Biochemist: An arginine stands out on a loop of our target, PTS cellobiose transporter subunit IIB from an unclassified Enterococcus, near a patch of helical leucines.

Target sequence: MEKVVFIDRSTLAGSLIKIFARNIQMLSEDQISVTVLTPERLASYRFSQEKIVLVDPLLSLTDPMIHQTIPPRIKRLSFPAKHYSGMNTEGILELIQQA

Starting minibinder: SEEEIEKAAKKYSKKLKKAQKKFKVAAKIVLDDIKNKKIEQMVANIKILLFTLAEAIEIAEEAPEEIGELVVKIMKSVGKLLDKIEEEIEKAFN

This is the structural model for those sequences.
């Protein structure tokens, strides 16, 4: 089981990021575990064997220092805008698998 | 050169403001669909909204550092409006 982290701007259960997280876990048949964090939770989160962190692009654009709170040893990216807008779960799964 | 930098800053400021306007128009339409419970229209218009969102994000990511304060201001406004739409959907259908 691979572990990944998504960073979300929103506490709403129906946020785009949470929809992606649910869909990735379903599409991977639970072979990928997604932890969704807000920036506040990220600040105290202890990374261990997470493969990648994907950040809401709106957060990356409005708080560029957010990437600095992730340990340098952990790969980090923003969700690509086209995948984000198209709800392209398969594209995000591919990014995770290629990491 | 400084002239190329200033020209790029003006170009991207225009592009970003135009993208914000398109997003705001699309958001207003979706919010109206939610208020009036027009579910089929809402789903179609959300697709348009997400397209305008992606366009704004791509422009913002390409924008020169010289307009970074404008980028932050506009994209915070975009994010707040997206949050409002998500909140209104949850209220209307939960």
């Amino acid at each position: 089981m691979e572990k990944v982290v998504f960073i979300d701007r929103s506490t709403l259960a129906g946020s785009l990021i949470k929809i992606f997280a649910r869909n990735i876990q379903m599409l991977s048949e639970d072979q990928i575990s997604v932890t969704v964090l807000t920036p506040e939770r990220l600040a105290s989160y202890r990374f261990s064997q997470e493969k990648i962190v994907l950040v809401d692009p709106l957060l990356s654009l409005t708080d560029p220092m957010i990437h600095q709170t992730i340990p340098p040893r952990i790969k980090r990216l923003s969700f690509p805008a086209k995948h984000y807008s198209g709800m392209n779960t398969e594209g995000i799964l591919e990014l995770i698998q290629q990491a | 050169s400084e002239e190329e930098i200033e020209k790029a800053a003006k170009k991207y400021s225009k592009k970003l403001k135009k993208a914000q306007k398109k997003f705001k128009v699309a958001a207003k339409i979706v919010l109206d669909d939610i208020k009036n419970k027009k579910i089929e229209q809402m789903v179609a218009n959300i697709k348009i909204l997400l397209f305008t969102l992606a366009e704004a994000i791509e422009i913002a990511e390409e924008a020169p550092e010289e307009i970074g304060e404008l980028v932050v201001k506009i994209m915070k406004s975009v994010g707040k409006l997206l949050d409002k739409i998500e909140e209104e959907i949850e209220k209307a259908f939960n």

How do they meet?

Structural biologist: Binder helices 2 and 3 cover target L58, L61 and Y84, while binder D83 forms a salt bridge with that arginine, R9. All structures are computed, and effects on binding are a model's assessment of the interface, with nothing measured.

Biochemist: What does V to A at position 72 do?

Structural biologist: It underperforms in silico. On helix 3, V72 rests against target T62, which the shorter alanine only grazes. Binder E58 and K76 also lose their packing.

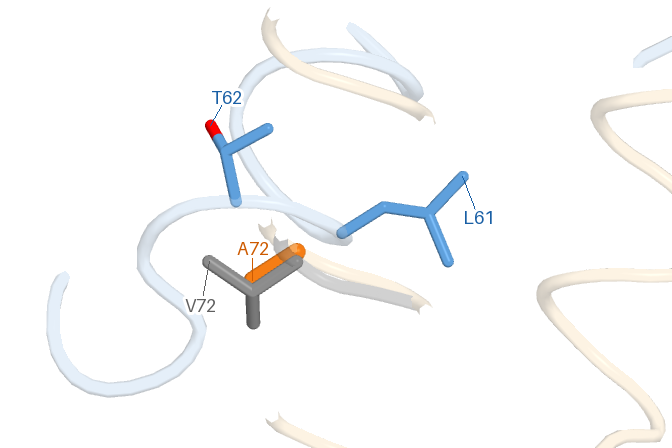
V to A at position 72 beside target L61 and T62, with the old side chain gray, the new orange and target residues blue. The close-ups each come from a single predicted structure, whose polar contacts are dashed; the text counts only contacts that most of the models share.

Biochemist: And A to M at position 60?

Structural biologist: Predicted binding is much weaker. A60, on helix 2, sits against target L61, and methionine leaves no reliable pose. There is probably little room beyond a methyl group.

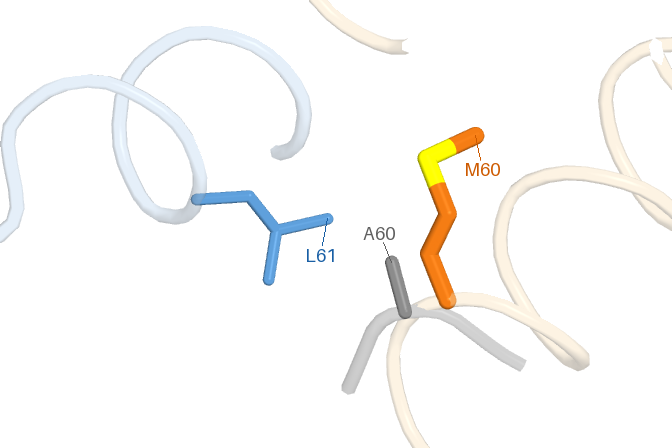
A to M at position 60, with target L61.

Biochemist: A to V at position 54?

Structural biologist: That is predicted to destabilize the complex severely. A54, on helix 2, skims target A81 and S85. Valine presses on target K82 and S85, while binder L53 loses target L58 and Y84, suggesting that the added bulk displaces the helix.

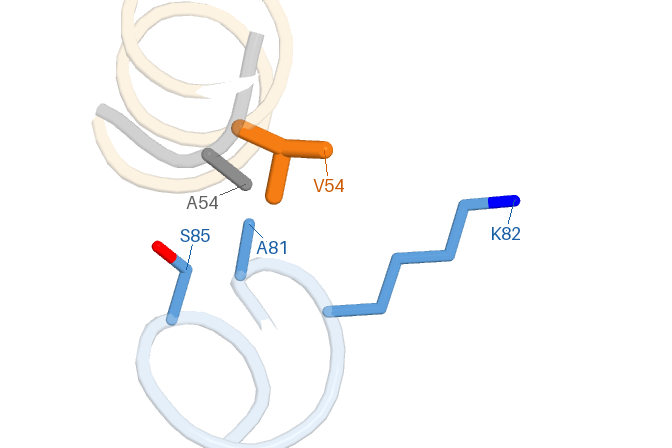
A to V at position 54, with target A81, K82 and S85.

Biochemist: What about L to A at position 53?

Structural biologist: It underperforms badly in silico. Leucine reaches from helix 2 to target L58 and Y84, and alanine reaches neither. Binder M75 and V78 pick up target L58, but apparently cannot replace that hydrophobic packing.

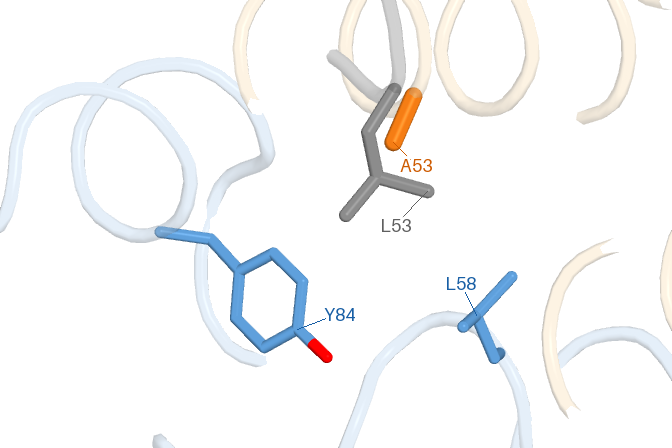
L to A at position 53, with target L58 and Y84.

Biochemist: A to F at position 54?

Structural biologist: Predicted binding is weaker, though less so than with valine. The ring lies against target A81 and K82, but binder L53 again loses target L58. Both larger residues seem disruptive, and valine's branching near the backbone may be especially awkward.

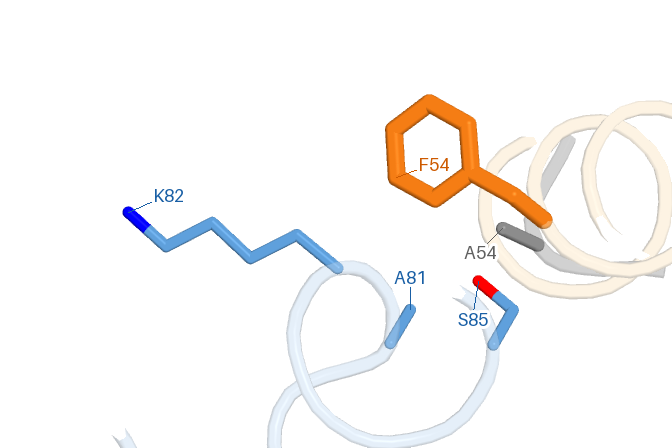
A to F at position 54, with target A81, K82 and S85.

Biochemist: V to I at position 78?

Structural biologist: The prediction is essentially unchanged. This helix 3 valine only brushes target L58, and isoleucine makes no lasting contact, so the position looks peripheral.

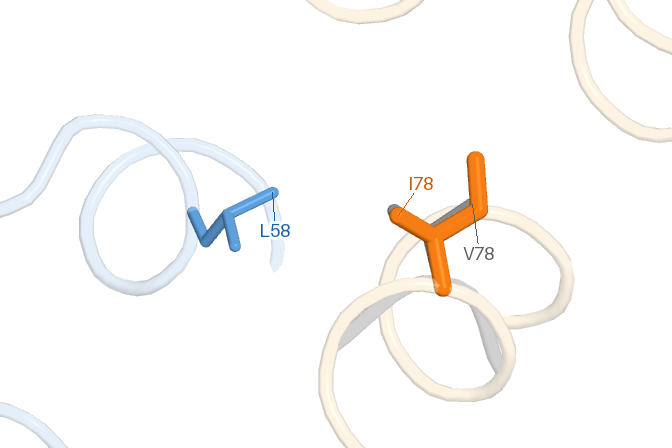
V to I at position 78, with target L58.

Biochemist: How does M to K at position 75 fare?

Structural biologist: It is predicted to destabilize the complex greatly. M75, on helix 3, lies against target L61, and the lysine variant has no dependable placement. Burying a charge against leucine is the likely cost.

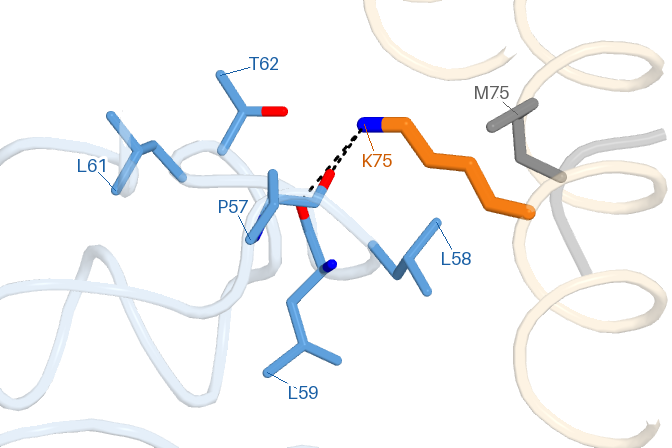
M to K at position 75, with target P57, L58, L59, L61 and T62.

Biochemist: E to Q at position 86?

Structural biologist: This outperforms the start in silico and becomes the current lead. Both side chains reach only lightly from helix 3 toward the target around L12 and S15, but binder E87 now settles against target L12. Removing a charge may ease the approach to that hydrophobic residue.

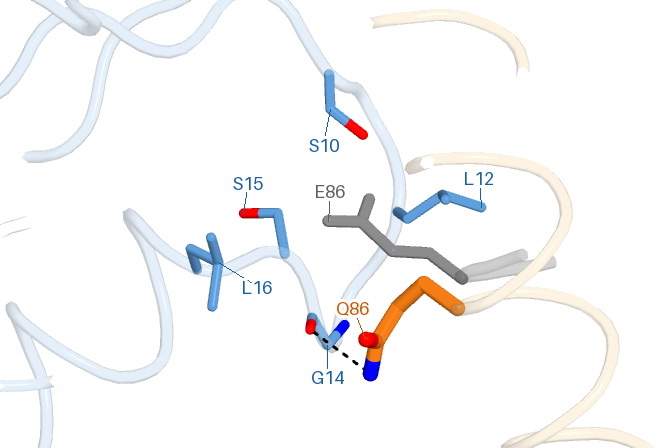
E to Q at position 86, with target S10, L12, G14, S15 and L16.

Biochemist: On that lead, K to S at position 76?

Structural biologist: Predicted binding holds level, so the lead stays. Lysine on helix 3 leans on target T62, while serine hardly reaches it. That contact appears dispensable.

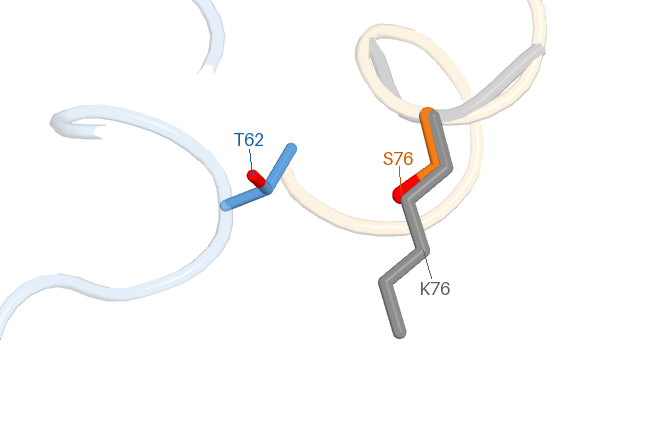
K to S at position 76, with target T62.

Biochemist: And V to A at position 72 in this background?

Structural biologist: This time it is neutral in silico, and is not kept. Alanine now retains the packing against target T62, although binder K76 loses it. A mutation's effect can depend on the surrounding design.

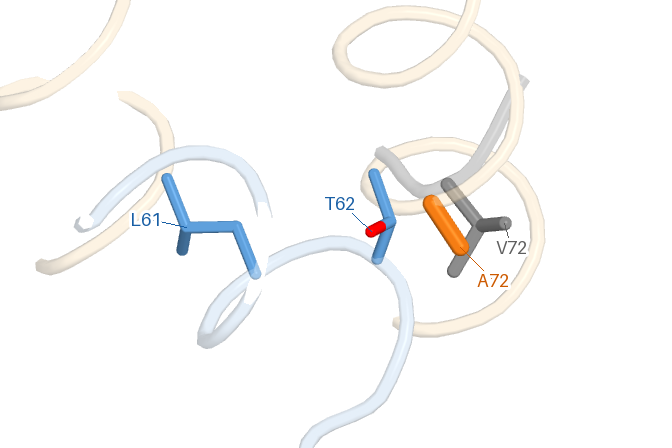
V to A at position 72, with target L61 and T62.

Biochemist: This round combines E to M at position 58, E to G at position 61, K to R at position 76 and D to E at position 83. What happens?

Structural biologist: Predicted binding is far weaker, with no trustworthy pose. In the lead, binder E58 meets target A81 and K82, binder E61 meets target L61, and binder K76 meets target T62. Binder D83 pairs with target R9. Glycine might loosen helix 2, or the longer acid might misalign the salt bridge, but no single mutation can be blamed.

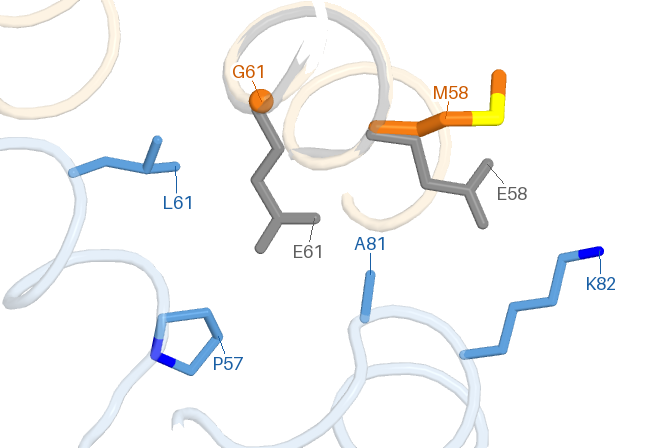
E to M at position 58 and E to G at position 61, laid onto the earlier design's pose, with target P57, L61, A81 and K82.

Biochemist: What of I to Y at position 46, V to A at position 72, K to E at position 73 and E to L at position 87 together?

Structural biologist: The set is predicted to stabilize the complex, and all four enter the current lead. Y46, on helix 2, newly grazes target L16. On helix 3, A72 keeps target T62, position 73 stays clear of the target, and L87 gives target L12 a nonpolar partner in place of glutamate. Binder A54 also gains a backbone hydrogen bond to target S85. The credit cannot be divided, though A72 alone makes no difference in this background.

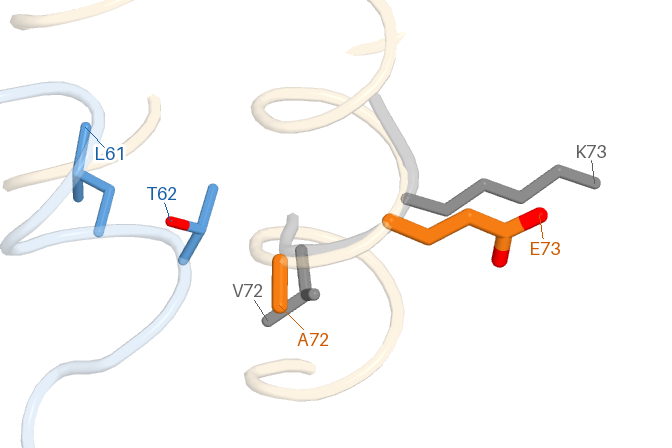
V to A at position 72 and K to E at position 73, with target L61 and T62.

Biochemist: G to N at position 79?

Structural biologist: It underperforms heavily in silico. G79, on helix 3, hydrogen bonds to target R9 through its backbone. Asparagine trades that bond for packing on target R9 and L58, while binder L53 loses target Y84 and binder L87 loses target L12. The side chain probably props the surfaces apart.

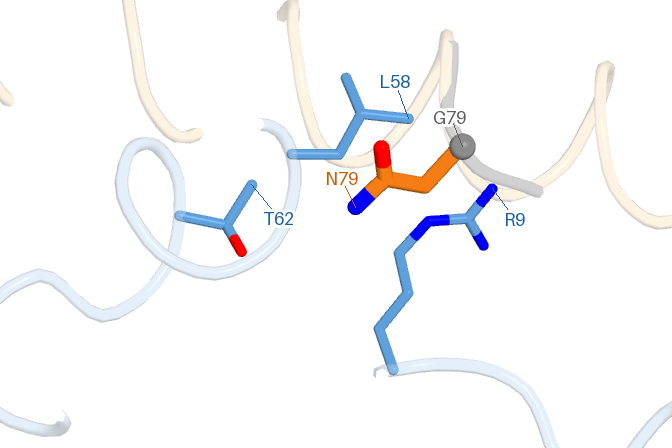
G to N at position 79, with target R9, L58 and T62.

Biochemist: A to G at position 54?

Structural biologist: Predicted binding is stronger, making this the current lead. Glycine loses the backbone hydrogen bond to target S85 and only skims that residue and A81, so the contacts don't explain the gain. Given valine and phenylalanine, I infer that this spot is cramped.

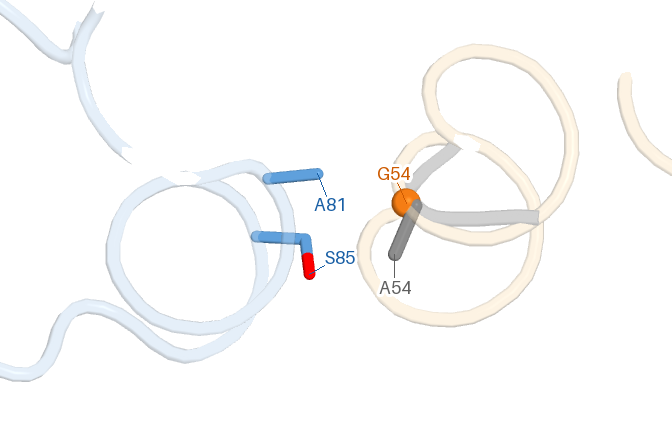
A to G at position 54, with target A81 and S85.

Biochemist: Now L to Q at position 53, G to S at position 54, E to K at position 58 and L to I at position 87?

Structural biologist: Together they are predicted to destabilize the complex sharply, and no credible pose emerges. Glutamine puts a polar group where leucine covers target L58 and Y84, and serine adds bulk near target S85. Either could hurt, but the changes facing target A81 and L12 cannot be excluded.

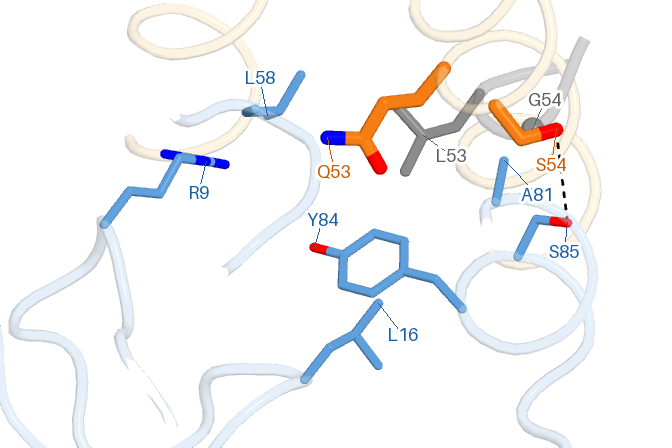
L to Q at position 53 and G to S at position 54, with target R9, L16, L58, A81, Y84 and S85.

Biochemist: V to Q at position 71?

Structural biologist: It ties with the lead in silico and is not adopted. Valine on helix 3 hardly meets target L61, whereas glutamine packs against it and hydrogen bonds to its backbone. That bond may merely replace one with water.

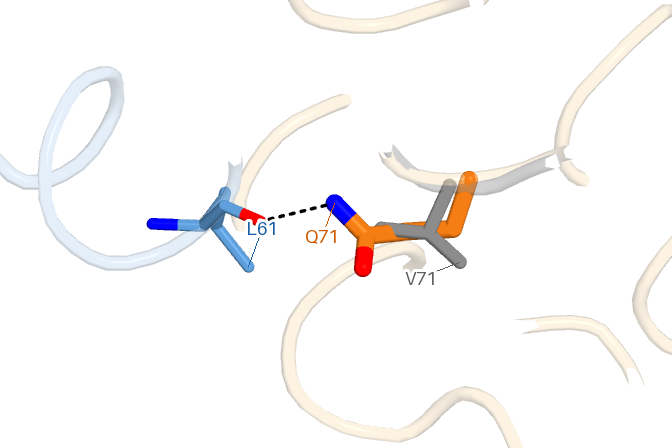
V to Q at position 71, with target L61.

Biochemist: L to A at position 50?

Structural biologist: Predicted binding stays about the same, as does the lead. This helix 2 position gives up packing on target L16 for a backbone hydrogen bond to target S85. Binder L53 loses target L58, but binder L82 picks up target L16 and Y84, perhaps compensating.

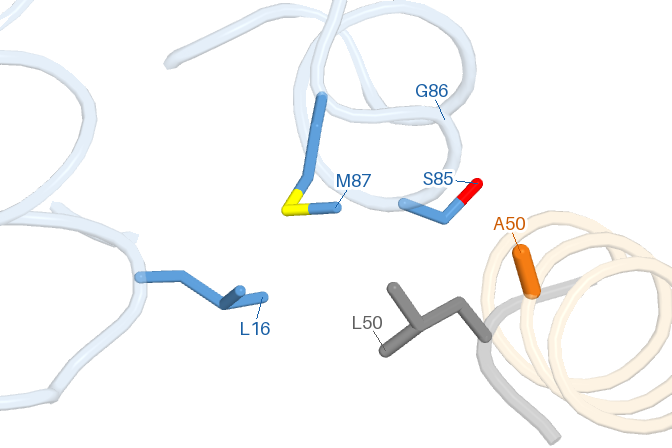
L to A at position 50, with target L16, S85, G86 and M87.

Biochemist: Which design comes out best?

Structural biologist: The one carrying Y46, G54, A72, E73, Q86 and L87. It far outperforms the start in silico, with a confidently predicted interface.

Final sequence: SEEEIEKAAKKYSKKLKKAQKKFKVAAKIVLDDIKNKKIEQMVANYKILLFTLGEAIEIAEEAPEEIGELVAEIMKSVGKLLDKIQLEIEKAFN

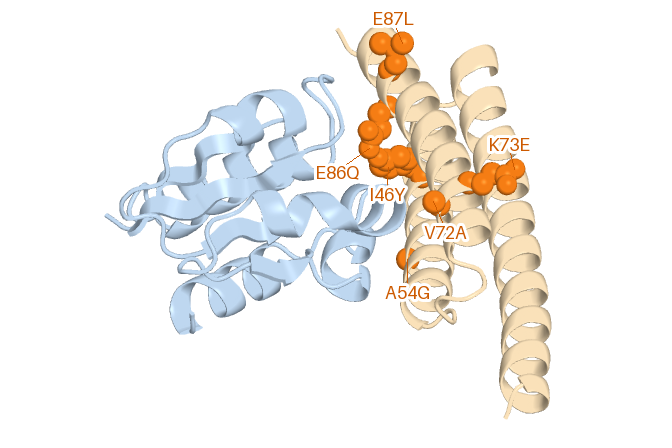
The final complex, with the target pale blue, the binder pale orange and side chains that differ from the start as orange spheres.

Biochemist: So what does this target want from a binder?

Structural biologist: The predictions favor a hydrophobic center, with binder L53 and I57 over target L58 and Y84, and binder M75 against target L61. They favor small residues where the helices pass close: glycine at binder positions 54 and 79, and alanine at 60. Neutral glutamine is preferred to glutamate at binder position 86. The best design also keeps binder D83 paired with target R9 and binder L87 on target L12, though neither is tested alone. Binder positions 50, 71, 76 and 78 tolerate the substitutions tried. Avoid bulk at the tight spots, shortening binder L53, or placing a charge at binder position 75.